# Fitting a nanobody to a helical patch on a STAS-like domain

This site poses a mixed chemical problem: nonpolar side chains sit right beside amides and an arginine, so a binder has to cover greasy surface without stranding polar groups away from water. The patch is largely helical and belongs to a STAS-like domain-containing protein from Succinivibrio sp.

Target: MAHVIKTVVLPDGALASRKNAIPYRQEILQILSENSDGLVNIDLKGVKTISGSFADECIGVLVMQIGFENLIKRIKLINGSQNVVRSIADAINIRKLEMSSQI

Starting nanobody: QVQLQESGGGLVQAGGSLRLSCAASGSISRIEEMDWDRQAPGKQRELVATIFWPGITFYADSVKGRFTISRDNAKNTVYLQMNSLKPEDTAVYYCNARQQIGPDTFADYWGQGTQVTVSS

A model of the two together, with the target as the first chain:
Amino acid sequence: MAHVIKTVVLPDGALASRKNAIPYRQEILQILSENSDGLVNIDLKGVKTISGSFADECIGVLVMQIGFENLIKRIKLINGSQNVVRSIADAINIRKLEMSSQI
Amino acid sequence: QVQLQESGGGLVQAGGSLRLSCAASGSISRIEEMDWDRQAPGKQRELVATIFWPGITFYADSVKGRFTISRDNAKNTVYLQMNSLKPEDTAVYYCNARQQIGPDTFADYWGQGTQVTVSS
């Protein structure tokens, strides 16, 4: 497995605001763009719940920006509950399907 | 409509390893999640590991660092590599698949289970 470049810690509690997700997505993208290889850990330790909107804005949108294969290769989710990880996986799936259905 | 077949269980000494397999067949499109659960005698069934469609995984705290879930898409098979086995891992291990069958509708399918027995 590739080395970890950096860990991005998501906020504690119930994550629901699409607006509040944007800075975290931008931080992840900046780290990935500044480094040609390696992993970004996304630390979910404090996350109690996550809405589809937050998961989509934070992680799902990255599918459109860097592509599905690159995202899966470069991102690792750590310390999250099954439900939180599922929500993020679902956001990734939704965006992958949308990208596949566009020309 | 999805059939799941577990294999790979057996008797092993503590510290040993086993690899469980779960082969999916039938109408397998849109399976978005596959889980391994286990149930020891007299205990409630508990989640062990999950693999989601993108390849993202989840592990219960009791098995982190010892068990690895993986998927072979060509064979429609999910594996559970179990290392450093303990007597506490003794259980029937079940495979589950969660399939999206409508916009907000999911179906769950279960295998028959495979016995894992870890002797001290």

Every complex here is a computed model, and every outcome is a prediction rather than a measurement. Each candidate is built from and compared with the incumbent, the best design so far. Numbering is sequential along each chain, with no antibody scheme.

## 1. F58P

F58P is predicted to bind far worse than the start. In CDR2, Phe58 rests against target Ser81 and Gln82; with proline, no reliable complex emerges. Losing the aromatic ring, distorting the backbone, or both could be responsible.

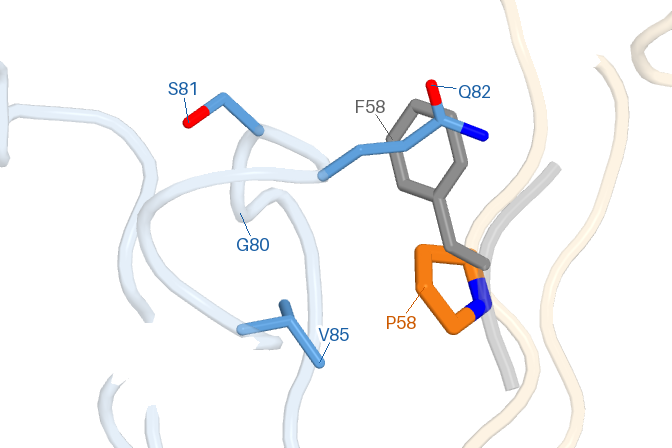
F58P near target Ser81 and Gln82, with the old side chain gray, the new one orange and target residues blue. In every panel, a dashed line is a polar contact in that particular model; the discussion ignores those that don't recur across predictions.

## 2. P54Y

With P54Y, predicted binding is much worse. Pro54 of CDR2 nestles against target Phe68, Ala89 and Ile92, whereas the tyrosine candidate cannot be placed with confidence. The phenol ring is probably too large for this nonpolar spot.

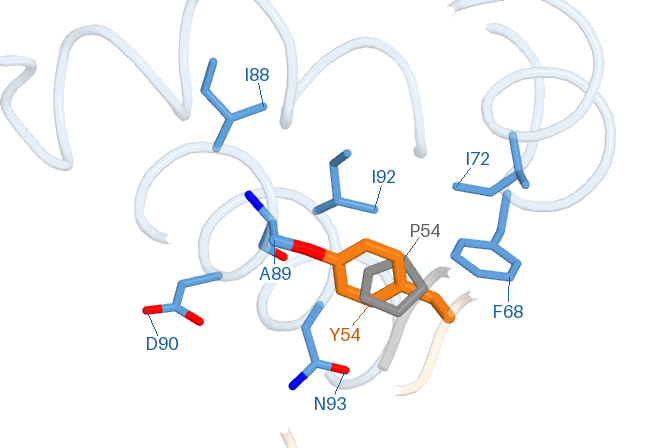
P54Y beside target Phe68, Ala89 and Ile92.

## 3. P54E/I56M

P54E/I56M is also predicted to bind far worse. Alongside Pro54, the binder's Ile56 normally meets target Leu77 and Ala89, but this candidate has no dependable pose. Burying a carboxylate may be costly, although methionine could share the blame.

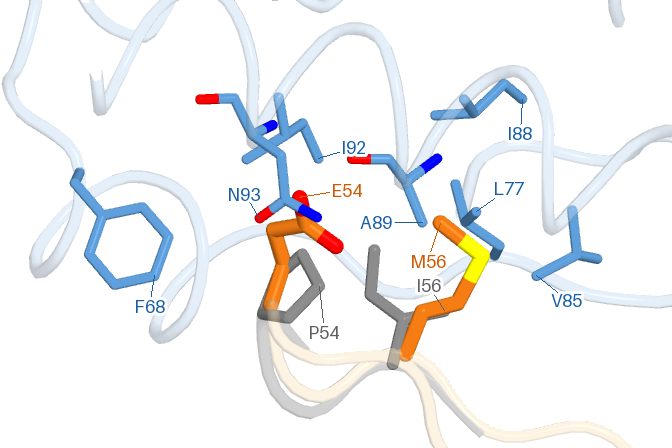
P54E/I56M overlaid on the earlier pose, near target Phe68, Leu77 and Ala89.

## 4. F52L

F52L makes predicted binding much worse. Phe52 of CDR2 lies across target Val85, Arg86 and Ala89, and leucine leaves the docking uncertain. Since both are hydrophobic, the ring's broad, flat shape seems to matter.

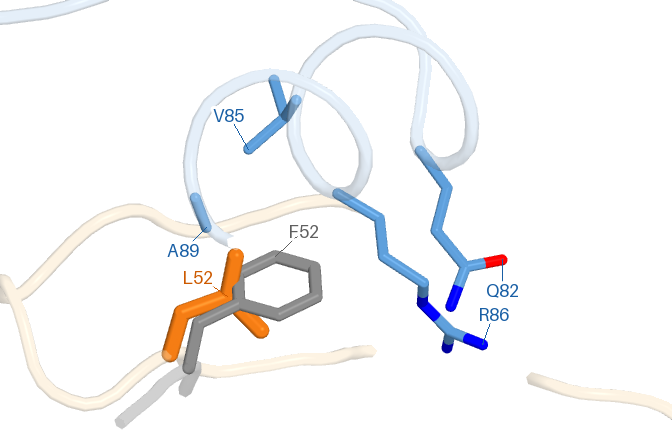
F52L facing target Val85, Arg86 and Ala89.

## 5. R98Y

The R98Y candidate is expected to bind far worse. Arg98 of CDR3 sits near target Arg86, so removing its charge might relieve repulsion, yet no convincing complex forms. The contacts do not explain this loss.

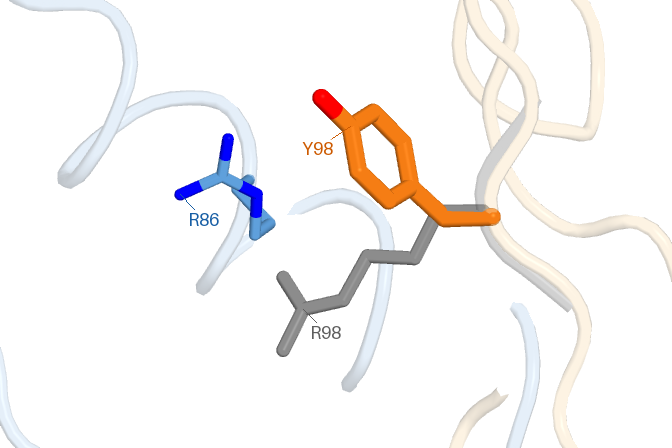
R98Y overlaid on the earlier pose, next to target Arg86.

## 6. W53I

W53I is predicted to bind better and becomes the incumbent. In CDR2, Trp53 leans on target Asn93, while Ile53 reaches target Ala89 and Ile92, plausibly better partners for an aliphatic group. The gain comes even though the binder's Pro54 loses its packing against target Phe68, Ala89 and Ile92.

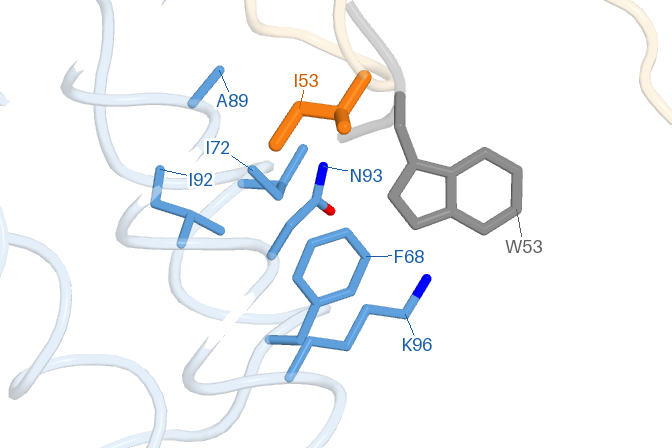
W53I beside target Ala89, Ile92 and Asn93.

## 7. E32F/T57F

Adding E32F/T57F gives better predicted binding, and both replacements carry forward. Glu32 of CDR1 lies near the like-charged target Asp90; Phe32 instead contacts target Asn93, as Ile53 now does. Binder position 57 only grazes target Val85 before and after. Charge relief is a reasonable explanation, but neither replacement is tested alone.

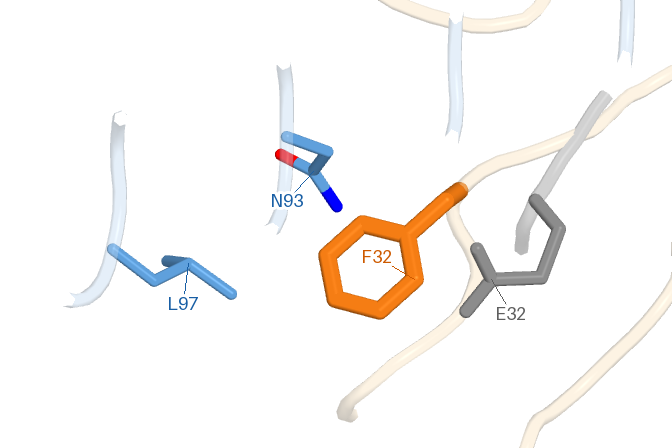
E32F near target Asn93 and Leu97.

## 8. F32T

F32T leaves predicted binding about the same, so the incumbent keeps Phe32. Threonine gives up the contact with target Asn93 and finds no lasting partner, suggesting that the ring itself contributes little.

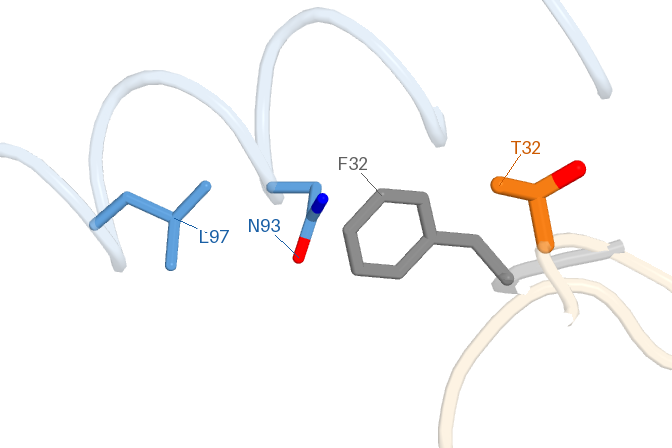
F32T near target Asn93 and Leu97.

## 9. T50H/P54V

T50H/P54V is predicted to bind much worse. In the incumbent's CDR2, Thr50 hydrogen-bonds to target Gln82 and Pro54 touches target Phe68; the candidate has no trustworthy pose. Histidine may disrupt that hydrogen bond, but this pair alone cannot assign blame.

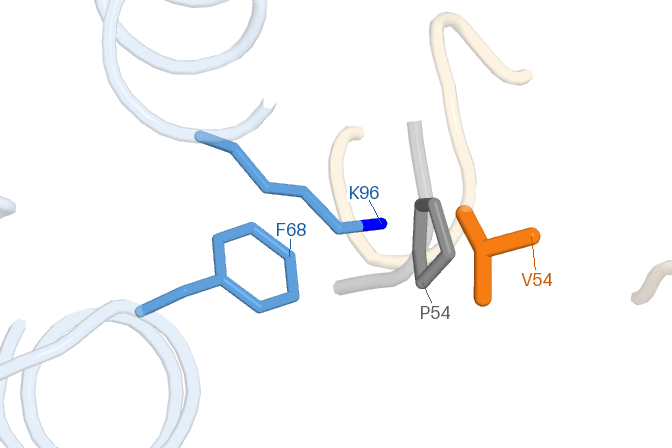
P54V overlaid on the earlier pose, with target Phe68 and Lys96.

## 10. P54V

P54V alone is predicted to bind better and joins the incumbent. Where proline meets only target Phe68, valine also reaches Ala89, Ile92 and Asn93, apparently filling the space more fully. The binder's Glu33 gains a hydrogen bond to target Gln82, although Ile53 releases target Ala89 and Ile92, and Ile56 also leaves Ile92. This implicates T50H in the previous loss.

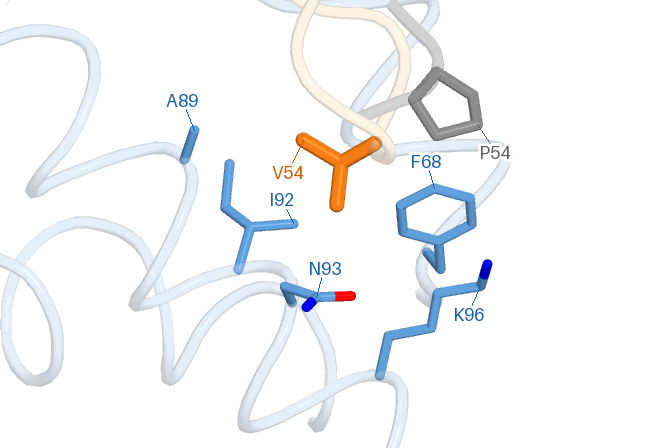
P54V among target Phe68, Ala89, Ile92 and Asn93.

## 11. V54I

With V54I, predicted binding becomes far worse. Isoleucine keeps target Phe68, Ala89 and Ile92 but trades Asn93 for Ile72, and the binder's Ile56 loses target Ala89. One extra carbon may be enough to crowd the neighboring packing.

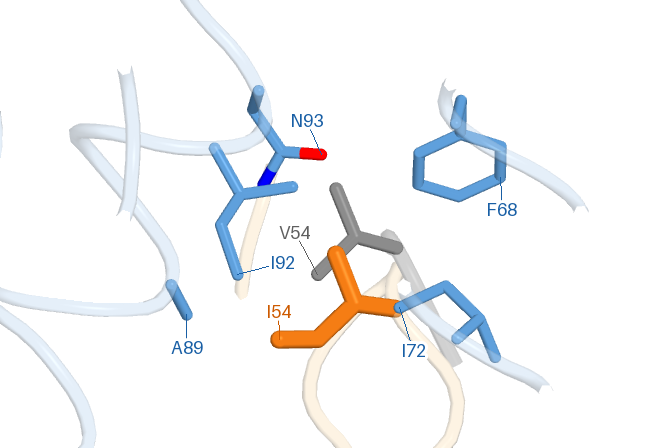
V54I among target Phe68, Ile72, Ala89 and Ile92.

## 12. I56V

I56V is expected to bind much worse. Ile56 spans target Ile72, Leu77 and Ala89, while valine meets Leu77 and Val85 in a shifted pose. Binder Glu33 and framework Leu47 lose their contacts with target Gln82, and Val54 leaves target Phe68. New contacts from binder Arg30 and Phe32 do not compensate, so isoleucine's reach appears to help seat the whole nanobody.

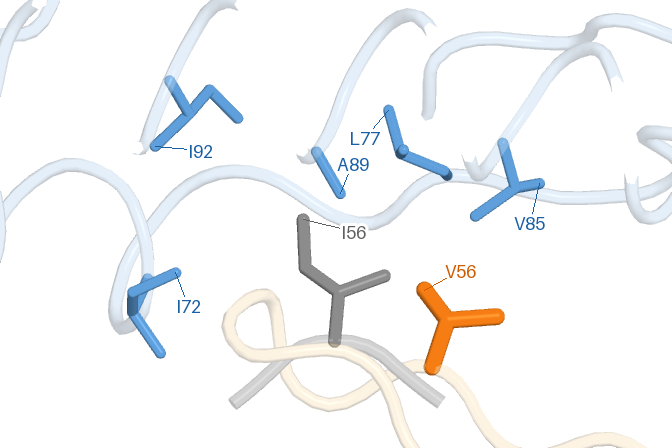
I56V near target Ile72, Leu77, Val85 and Ala89.

## 13. V54P/F57Y

V54P/F57Y is predicted to bind worse. Valine's packing gives way to a light brush against target Phe68 and Ile72, while binder position 57 still skims target Val85. Despite some new packing elsewhere, Glu33 loses its hydrogen bond to target Gln82. Proline is the likelier cause, given candidate 10.

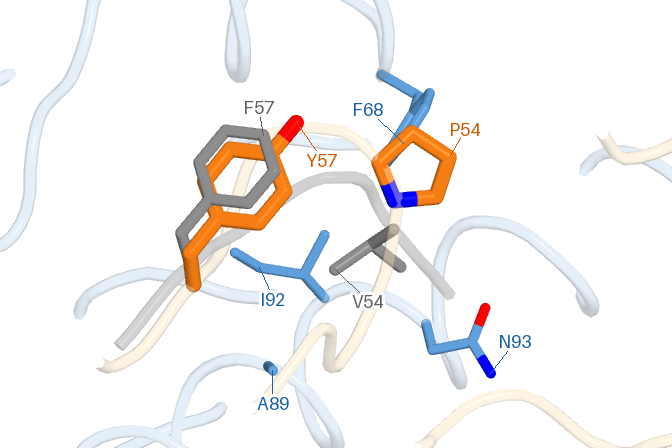
V54P/F57Y with target Phe68, Ala89, Ile92 and Asn93.

## 14. I56T

Predicted binding is far worse with I56T. Threonine exchanges target Ile72, Leu77 and Ala89 for Val85 alone, and the pose shifts, with the same losses at target Gln82 and Phe68 as in candidate 12. Because nonpolar valine also fares badly, reduced size is a better explanation than polarity alone.

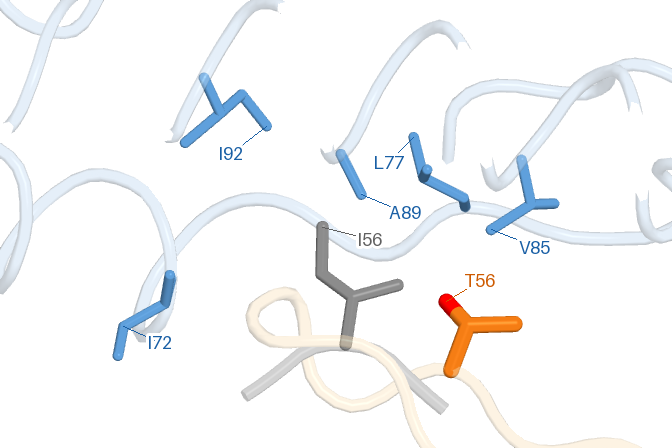
I56T near target Ile72, Leu77, Val85 and Ala89.

## 15. V54W

V54W is predicted to bind much worse. Valine's fit against target Phe68, Ala89, Ile92 and Asn93 gives way to an uncertain placement. As with tyrosine, excess bulk is the probable reason.

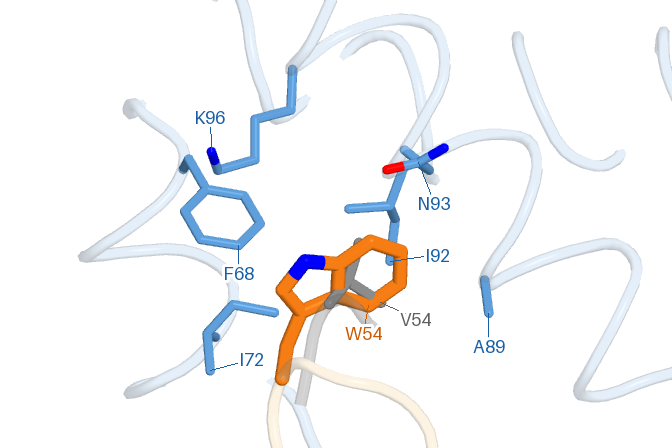
V54W among target Phe68, Ala89, Ile92 and Asn93.

## 16. E33A

E33A gives far worse predicted binding. Glu33 of CDR1 forms a salt bridge with target Arg86 and a hydrogen bond with target Gln82. Alanine can make neither and yields no reliable complex, suggesting that the carboxylate anchors this polar region.

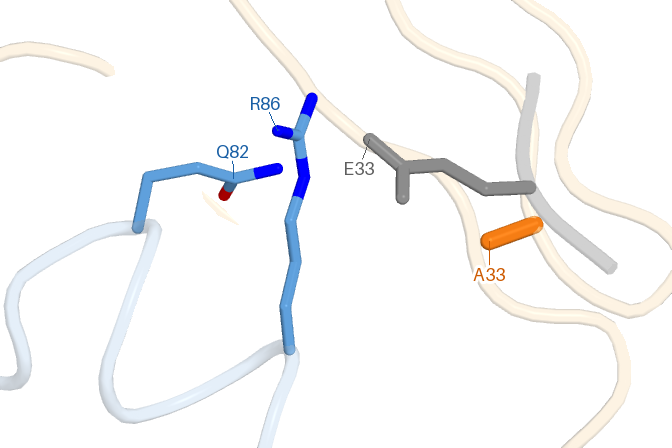
E33A facing target Gln82 and Arg86.

## 17. F52Q/V54P

F52Q/V54P is expected to bind far worse. Gln52 keeps target Ala89 but loses Val85 and Arg86, and Pro54 only grazes target Phe68 and Ile72. Binder Ile56 also loses target Ile72 and Ala89. Extra CDR1 contacts apparently cannot offset the thinner CDR2 packing, though each replacement's share is unknown.

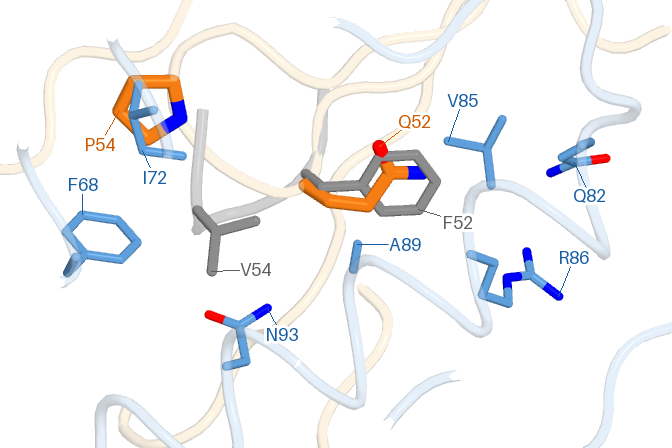
F52Q/V54P with target Phe68, Val85, Arg86 and Ala89.

## 18. E33D/F52Y

With E33D/F52Y, the nanobody is predicted to bind much worse. Asp33 holds neither target Gln82 nor Arg86, Tyr52 keeps target Arg86 and Ala89 but loses Val85, and the hydrogen bond from Thr50 to target Gln82 disappears. Aspartate may be too short, the added hydroxyl may intrude, or both.

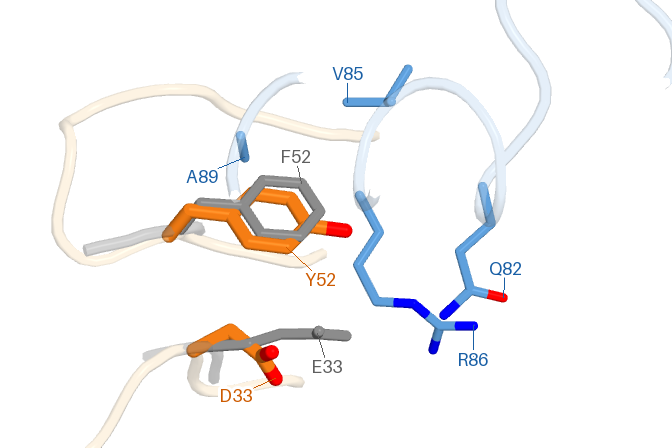
E33D/F52Y facing target Gln82, Val85, Arg86 and Ala89.

## What this target wants

The best design is candidate 10, which carries E32F/W53I/P54V/T57F. It has a confidently modeled interface and is predicted to bind far better than the start.

Final nanobody: QVQLQESGGGLVQAGGSLRLSCAASGSISRIFEMDWDRQAPGKQRELVATIFIVGIFFYADSVKGRFTISRDNAKNTVYLQMNSLKPEDTAVYYCNARQQIGPDTFADYWGQGTQVTVSS

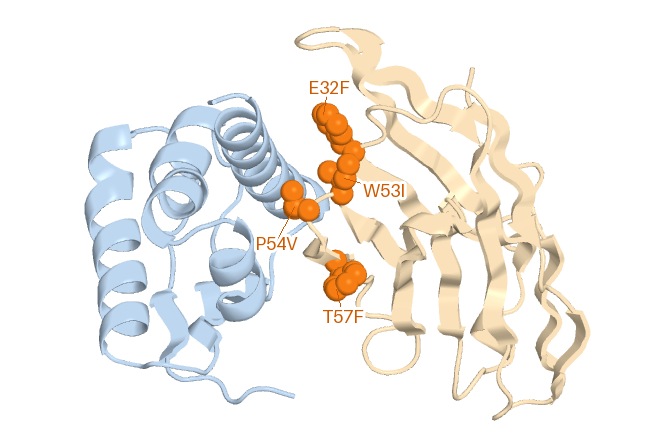
The final complex, with the target pale blue, the binder pale orange and side chains that differ from the start as orange spheres.

The predictions favor closely sized hydrophobic residues in CDR2: Phe52 across target Val85, Arg86 and Ala89; Val54 against target Phe68, Ala89, Ile92 and Asn93; and Ile56 reaching target Ile72, Leu77 and Ala89. At binder position 53 they prefer isoleucine to tryptophan, though it is not a main contact in the final model.

On the polar side, they favor Glu33 bridging target Arg86 and Gln82, with binder Thr50 hydrogen-bonding to the same glutamine and Leu47 and Phe58 packing around it. Binder position 32 accepts either phenylalanine or threonine, both uncharged, while Arg98 is preferred over tyrosine despite the nearby positive charge.

The models argue against enlarging Val54, shortening Ile56, removing the Phe52 ring or the Glu33 carboxylate, and putting histidine at position 50 or proline at 58. At binder positions 54 and 56, even a one-carbon change brings a large predicted loss.